A nanobody against the UPF0235 protein A3E88_03555

The nanobody covered a surface made of the target's N-terminal strand, a neighbouring strand and loop, and one face of the C-terminal helix. The target was UPF0235 protein A3E88_03555 from Legionellales bacterium RIFCSPHIGHO2_12_FULL_35_11. All structures and binding outcomes here came from computational prediction, not measurement.

Target sequence: MKSDLQLKIYLQPGAKKSEIVGKHGECVKIKVQSQPVDGKANEALINFLSEKFSIAKSSISITAGLKSRFKTICIKNCDEQCGIQIQKILNGEL

Starting nanobody: QVQLVESGGGLVQAGGSLRLSCAASGRSISDYHMGWFRQAPGKEREFVAAIRWDGIIEYYADSVKGRFTISRDNAKNTVYLQMNSLKPEDTAVYYCAALGKSILDLLLPGNYDYWGQGTQVTVSS

Predicted starting complex, target first:
């Protein structure tokens, strides 16, 4: 059984390394190593999530907030193992 | 014990919208994953949407993505399902469910501990 996951992100570019920092309201606060330009920051975010969650970049899209620090990420076709792994990673980081 | 009561169902024409509500009592939903499931006649209960206890992840079945939106209002102890662009195949009894905050698959109805009685949604052509 698969679902699309929508994840709420508060993104901070210009960091020395990319990392999950904690919660920012109802969002996951993420710092990314990128120039503070929307296109670069968005690309860094997708790369970071792909590596962090061990999922293909092609399964990740920004569905809202392309020019905002408050972003909605869609992770497509996430099965049981994928969903549980993402929850475990987030619980460990938050 | 969490008691769940769904409301907002009814008859609507294809292309229309409905907003379902799930009012919880007994305990605050702030520590619960909340889900919506549906069951059409002669079919198994199927996953529709879920929202994590802290609201940071929403889950959607492929058949409803882009049309349905789940949300929670912990202050009102209520979960909502906004259903847009309704189709006849969305016709079903819709159930709200609650799962304590543990790491379980939110798509599986068998993981949920508390269930509402359901509300009928009928979408006519």
């Amino acid at each position: 059984m698969k679902s699309d996951l929508q994840l709420k992100i508060y993104l901070q570019p210009g960091a020395k390394k990319s990392e999950i920092v904690g919660k920012h309201g109802e969002c996951v606060k993420i710092k990314v190593q990128s120039q503070p330009v929307d296109g670069k920051a968005n690309e860094a975010l997708i790369n970071f999530l792909s590596e962090k969650f061990s999922i293909a970049k092609s399964s990740i899209s920004i569905t809202a907030g392309l020019k905002s620090r408050f972003k909605t990420i869609c992770i497509k076709n996430c099965d049981e193992q994928c969903g549980i792994q993402i929850q475990k990673i987030l619980n460990g980081e938050l | 014990q969490v008691q769940l009561v769904e409301s907002g169902g009814g008859l609507v024409q294809a292309g229309g919208s409905l907003r379902l509500s799930c009012a919880a009592s007994g305990r605050s939903i702030s520590d619960y994953h909340m889900g919506w499931f549906r069951q059409a006649p002669g079919k198994e209960r199927e996953f529709v949407a879920a929202i994590r206890w802290d609201g940071i992840i929403e889950y959607y079945a492929d058949s409803v993505k882009g049309r349905f939106t789940i949300s929670r209002d912990n202050a009102k102890n209520t979960v909502y399902l906004q259903m847009n662009s309704l189709k006849p195949e969305d016709t079903a009894v819709y159930y709200c469910a609650a799962l304590g905050k543990s790491i379980l698959d939110l798509l599986l109805p068998g993981n949920y501990d508390y269930w509402g009685q359901g509300t009928q949604v009928t979408v006519s052509s």

Residues are numbered sequentially along each chain, not by an antibody scheme. Initially, the nanobody's CDR2 loop (positions 52 to 59 here) and adjoining framework ran alongside target Asp4 to Lys8, while CDR3 (103 to 108 here) lay against the helix and N-terminus. Each step altered the parent sequence, the best design so far. Substituted residues are always the nanobody's, and their contact partners the target's.

The first step was R52K/Y59A. Arg52 had hydrogen-bonded to target Asn91, and Tyr59 had rested against Leu5. The result was a large predicted loss, with no reliable binding arrangement. Lysine's shorter reach or alanine's lack of a ring could have been responsible.

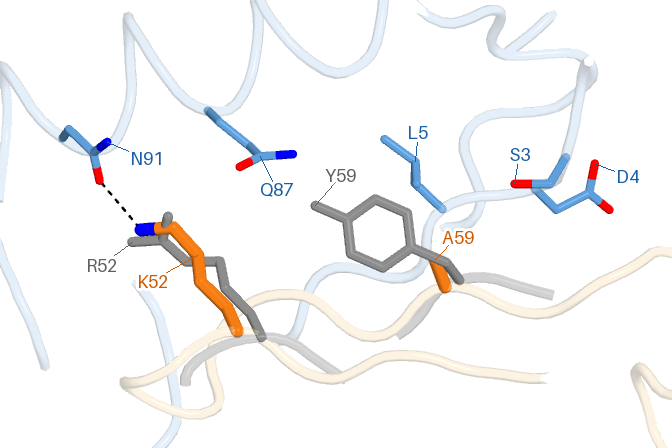
R52K/Y59A near Leu5 and Asn91, with old side chains gray, new ones orange and target residues blue. These views use one predicted model apiece and draw its polar contacts as dashes; a bond that most other predictions lack is treated as absent in the text.

In D54R/L104Q, Asp54 had formed a salt bridge with target Lys23, and Leu104 a backbone hydrogen bond to Gln87. The variant came out far behind in the prediction and could not be placed with confidence. Arginine may have repelled Lys23, though glutamine's effect was not separable.

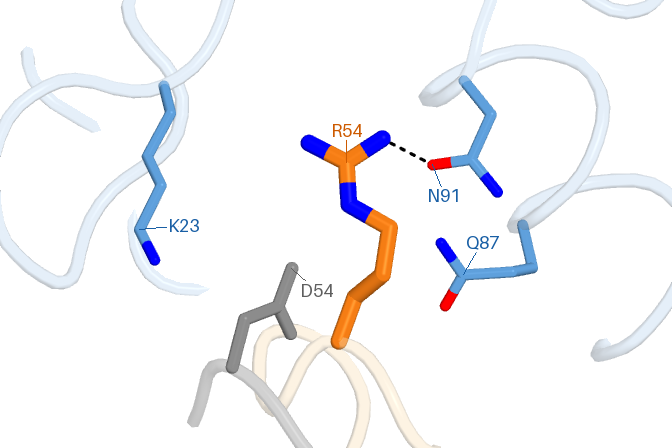
D54R with target Lys23, Gln87 and Asn91.

Next came I56L/Y59H. Ile56 had paired its backbone with target Lys8 and touched Val28, while Tyr59 lay on Leu5. The pair was predicted to diminish binding sharply, leaving the complex uncertain. Either leucine's different branching or histidine's polarity might have disturbed the packing.

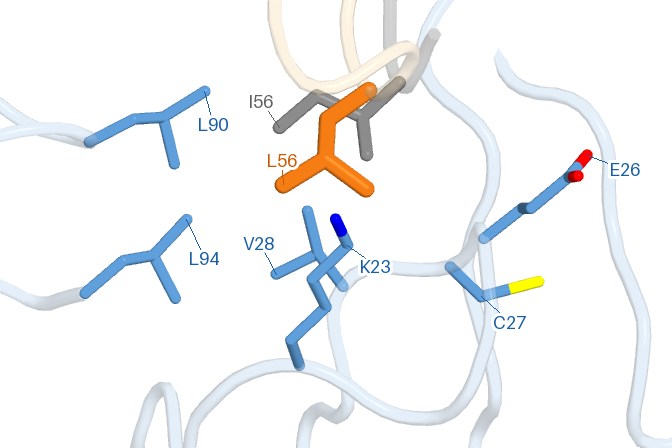
I56L beside target Glu26, Cys27 and Val28.

G55D/I57K/L106V replaced Gly55, which grazed target Lys8 and Glu26, Ile57, which nestled against Leu5 and Leu90, and Leu106, which brushed Gln87. A large predicted loss followed, without a dependable pose. Putting a charge between two leucines was a plausible cause, although it was not tested alone.

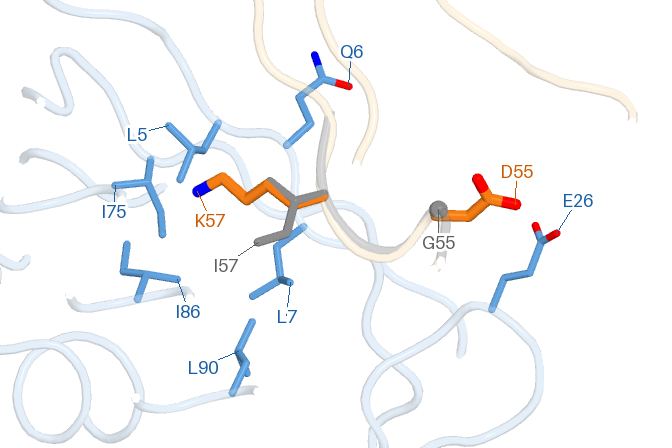
I57K/G55D overlaid on the parent's pose, near target Leu5, Glu26 and Leu90.

D54Y changed only the salt-bridge partner of target Lys23. It fell far behind in the prediction, with no trustworthy placement. This position apparently suited a small acid better than a bulky, neutral ring.

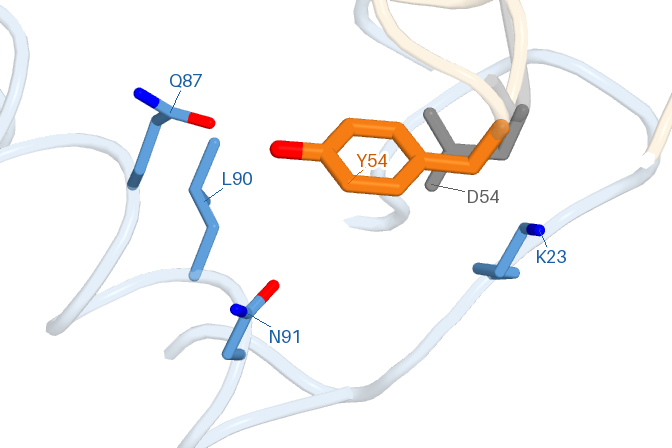
D54Y overlaid on the parent's pose, near target Lys23 and Asn91.

Y59F removed the hydroxyl from the ring lying on target Leu5. This gave a predicted gain and became the parent sequence. Phe59 kept the Leu5 contact, while nanobody Arg52 gained packing against Gln87 and Ile103 against Asn91. The less polar ring may have let the nanobody settle closer to the helix.

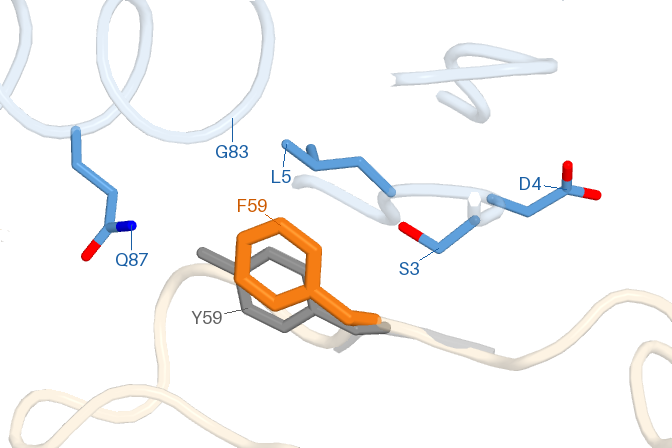
Y59F with target Leu5, Gly83 and Gln87.

The following step was E58G/F59Y/L106N. Glu58 had paired its backbone with target Gln6 and formed a salt bridge with Lys8, Phe59 covered Leu5, and Leu106 skimmed Gln87. The variant came out behind in the prediction. Gly58 kept the backbone bond but not the salt bridge. Tyr59 hydrogen-bonded to Gln87 while nanobody Arg52 lost that partner, so the new bond probably did not repay the losses.

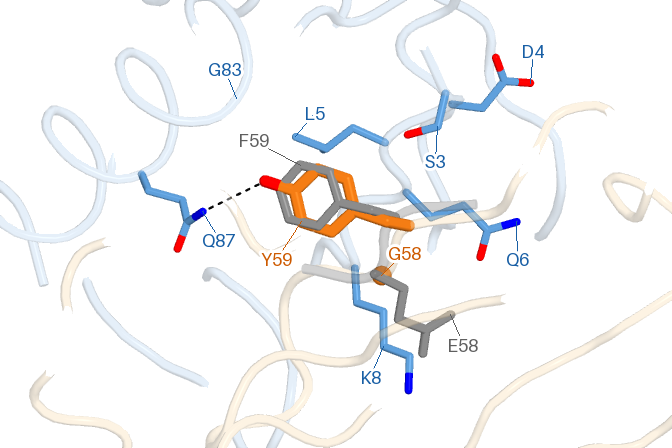
F59Y/E58G with target Leu5, Gln6, Lys8 and Gln87.

D54E/F59Q altered Asp54, by then only just reaching target Lys23, and Phe59 on Leu5. Binding was predicted to diminish greatly. Glu54 remained marginal, and Gln59 still touched Leu5 while hydrogen-bonding to Ser3. Nanobody Ile103 lost its packing on Gln87. A flexible amide may have been a poor substitute for the ring, though the longer acid could also have hurt.

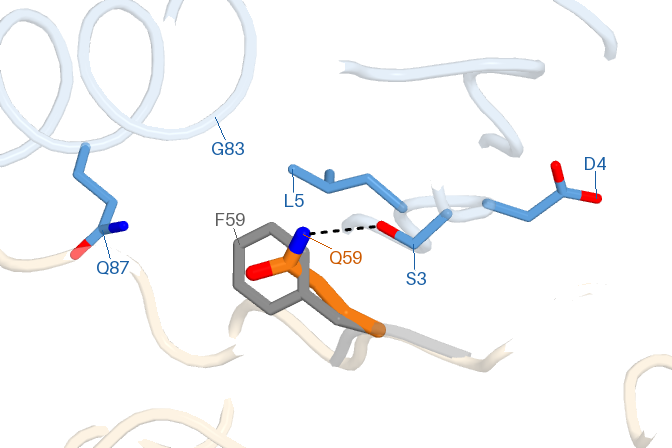
F59Q with target Ser3, Leu5 and Gln87.

In D54Q/L107N, the old residues were Asp54, near target Lys23, and Leu107, against Met1 and Ser3. The predicted loss was large, and no convincing complex emerged. Removing either the negative charge or the nonpolar cover for Met1 could explain it.

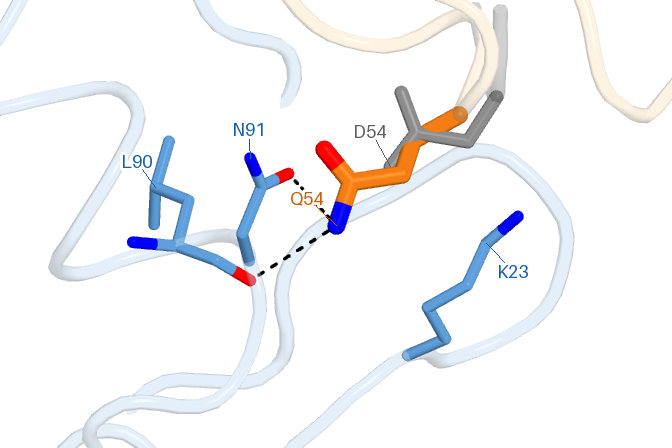
D54Q with target Lys23, Leu90 and Asn91.

L108F enlarged a CDR3 residue that had no persistent target contact. Predicted binding was essentially unchanged, and the parent sequence was retained. Phe108 found no lasting partner either, which probably explained the tolerance.

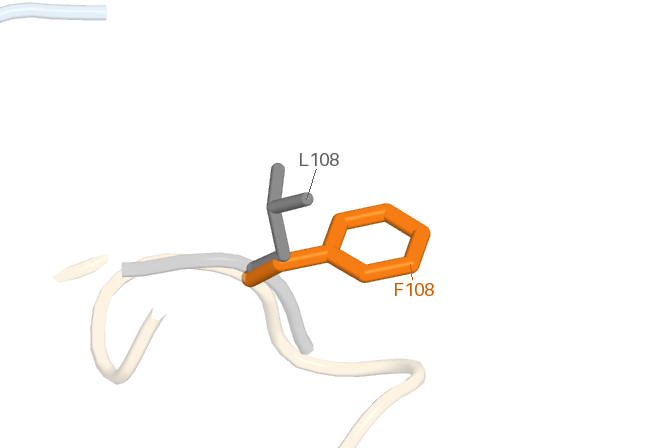
L108F, with no target residue near enough to draw.

Then came H33N/R52S/E58L. His33 in CDR1 had grazed target Gln87, Arg52 had hydrogen-bonded to Gln87 and Asn91, and Glu58 had engaged Gln6 and Lys8. Together they produced a predicted loss. Asn33 and Ser52 made no stable contacts, and Leu58 kept only the backbone bond to Gln6. The missing polar links were the likely cost.

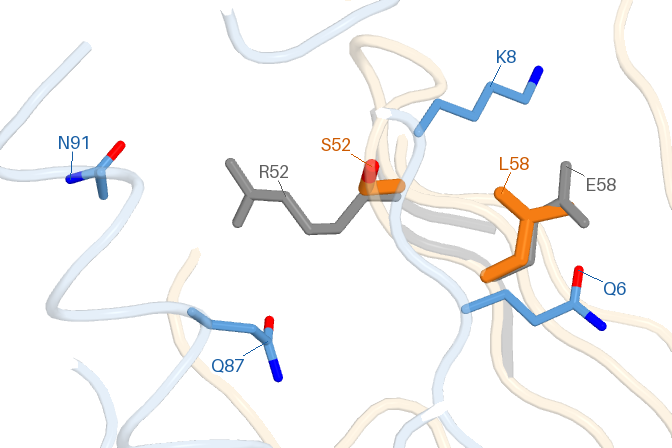
E58L/R52S with target Gln6, Lys8, Gln87 and Asn91.

I103S/L104V/L107M reworked CDR3. Ile103 had lain across target Ile84, Gln87, Lys88 and Asn91, Leu104 had bonded to Gln87 through the backbone, and Leu107 had touched Met1 and Ser3. This variant trailed in the prediction. Val104 and Met107 preserved those contacts, whereas Ser103 touched Lys88 and hydrogen-bonded to Asn91 but left Ile84. Reduced coverage of the helix may have mattered.

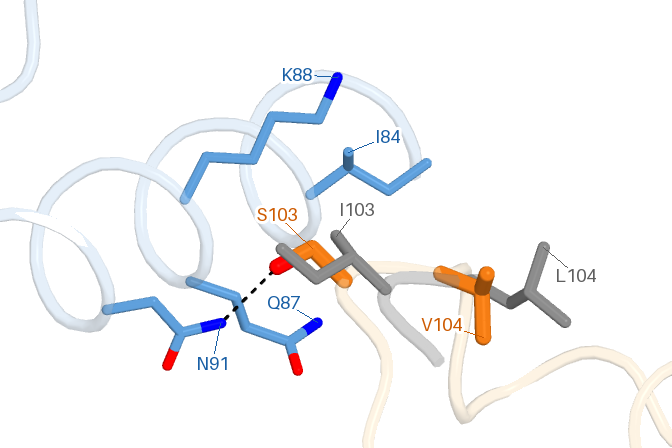
I103S/L104V with target Ile84, Gln87, Lys88 and Asn91.

L104K put a charge on the residue whose backbone bond reached target Gln87. It was predicted to boost binding and was carried forward. That bond survived, and nanobody Arg52 lost its hydrogen bond to Asn91, so the contacts did not explain the gain.

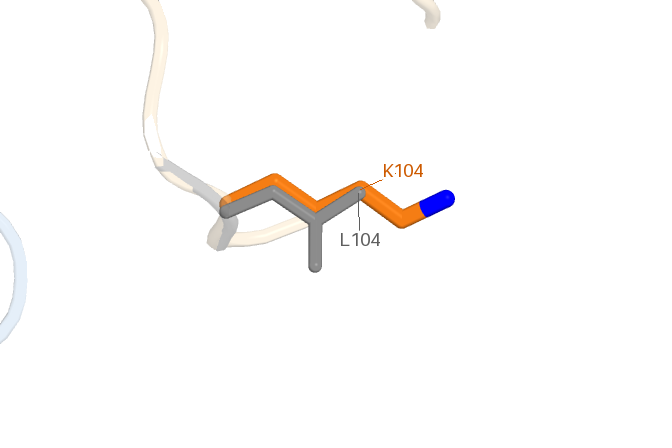
L104K, with no target residue near enough to draw.

L106Y replaced a leucine at the fringe of target Gln87. The prediction put it behind. Tyr106 packed against and hydrogen-bonded to Gln87, but nanobody Lys104 lost its backbone bond there and Arg52 its packing, despite renewed contacts with Lys23 and Asn91. The ring may have displaced more useful partners of Gln87.

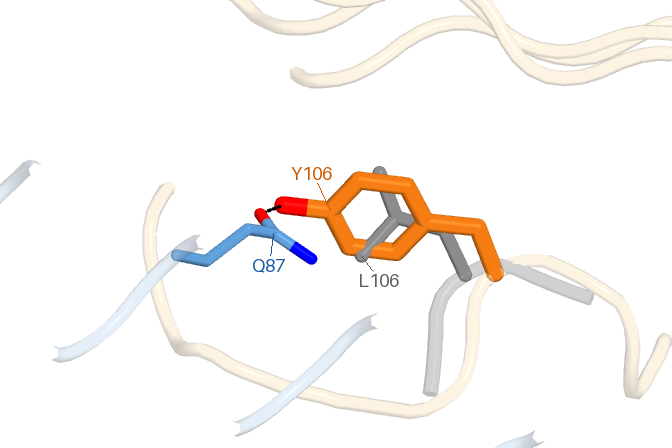
L106Y beside target Gln87.

The next step was I56V/I103R/D105N. Ile56 had contacted target Lys8, Lys23 and Val28, Ile103 had covered the helix, and Asp105 had sat close to the like-charged Glu80. The combination came out ahead in the prediction and became the parent sequence. Val56 kept the backbone pairing and touched Glu26, Cys27 and Val28, Arg103 made no lasting contact, and Asn105 lay against Glu80 and Ile84. Relief of charge repulsion was a plausible reason, although no substitution was isolated.

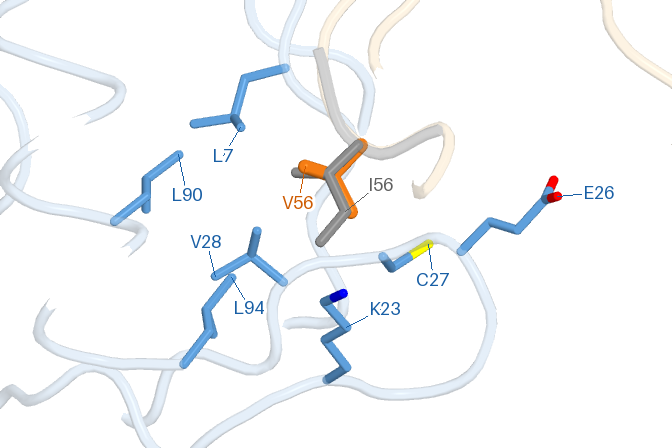
I56V with target Glu26, Cys27 and Val28.

V56I/K104L restored two original residues. Val56 had held the contacts just described, and Lys104 now lay on target Ile84 and Lys88 while bonded to Gln87. A predicted gain resulted, and both were kept. Ile56 retained Lys8 and Val28, Leu104 added packing on Gln87, and nanobody Asn105 gained a hydrogen bond to Glu80. With position 103 no longer covering the helix, leucine may have suited that surface better than lysine.

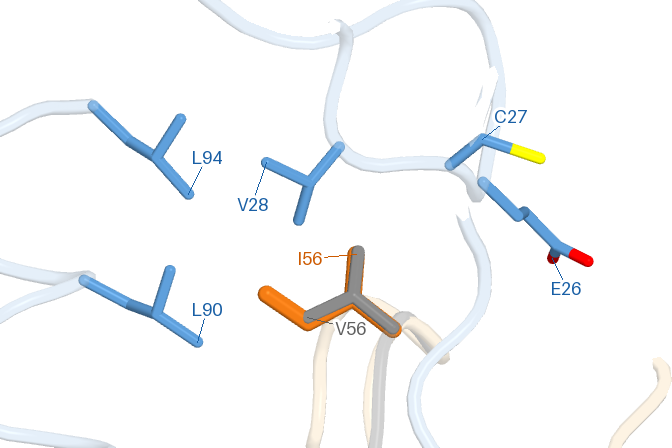
V56I with target Glu26, Cys27 and Val28.

F59L/L106K changed the ring on target Leu5 and the leucine brushing Gln87. It was predicted to diminish binding. Leu59 still touched Leu5, and Lys106 reached Ile84 and Gln87, but nanobody Arg52 lost Gln87 and Ile57 lost Leu7. Either substitution might have unsettled the CDR2 fit.

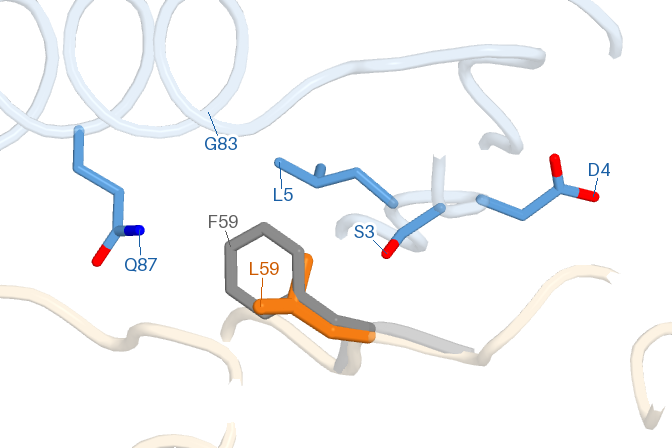
F59L with target Leu5, Gly83 and Gln87.

I56K altered the residue paired with target Lys8 and resting on Val28. The predicted loss was large. The nanobody adopted a different pose, with Lys56 touching Ile84 and forming a salt bridge with Glu80. A positive charge probably fitted poorly in the original site, near Val28 and the target's lysines.

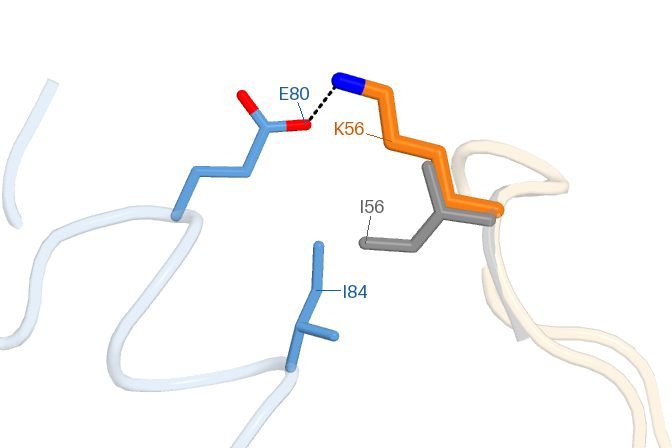
I56K near target Glu80 and Ile84, with the parent laid onto the variant's pose.

The best design was therefore the one produced by V56I/K104L, differing from the start by Y59F/I103R/D105N. It came out far ahead of the start in the prediction, with a confidently modelled interface.

Final nanobody: QVQLVESGGGLVQAGGSLRLSCAASGRSISDYHMGWFRQAPGKEREFVAAIRWDGIIEFYADSVKGRFTISRDNAKNTVYLQMNSLKPEDTAVYYCAALGKSRLNLLLPGNYDYWGQGTQVTVSS

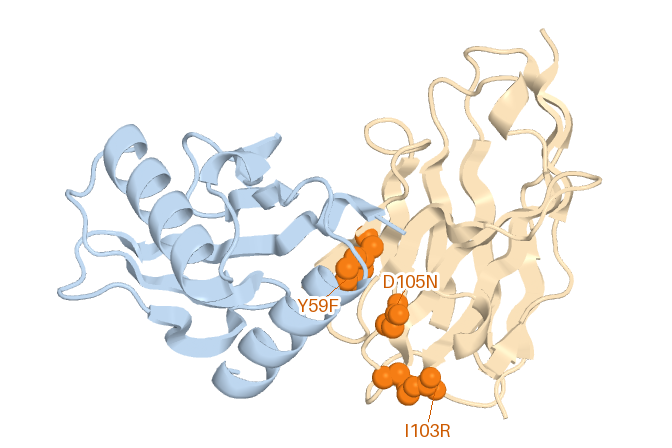
The final complex, with the target pale blue, the nanobody pale orange and side chains differing from the start as orange spheres.

Overall, the predictions favored a binder that paired the backbone of positions 56, 58 and 60 with target Lys8, Gln6 and Asp4. Around that pairing they favored nonpolar side chains: Ile56 on Val28, Ile57 against Leu5, Leu7 and Leu90, and Phe59 on Leu5. The preferred polar partners were Asp54 for Lys23, Glu58 for Lys8, and Arg52 for Gln87 and Asn91. In CDR3, the best design used Leu104 on the helix, neutral Asn105 beside Glu80, and Leu107 on Met1, although most of these preferences rested on combined substitutions. The clearest things to avoid were lysine at 56 and tyrosine at 54 or 106. Every variant that replaced Asp54 or Arg52, or removed Phe59, also fell behind in the prediction, even when it added a hydrogen bond.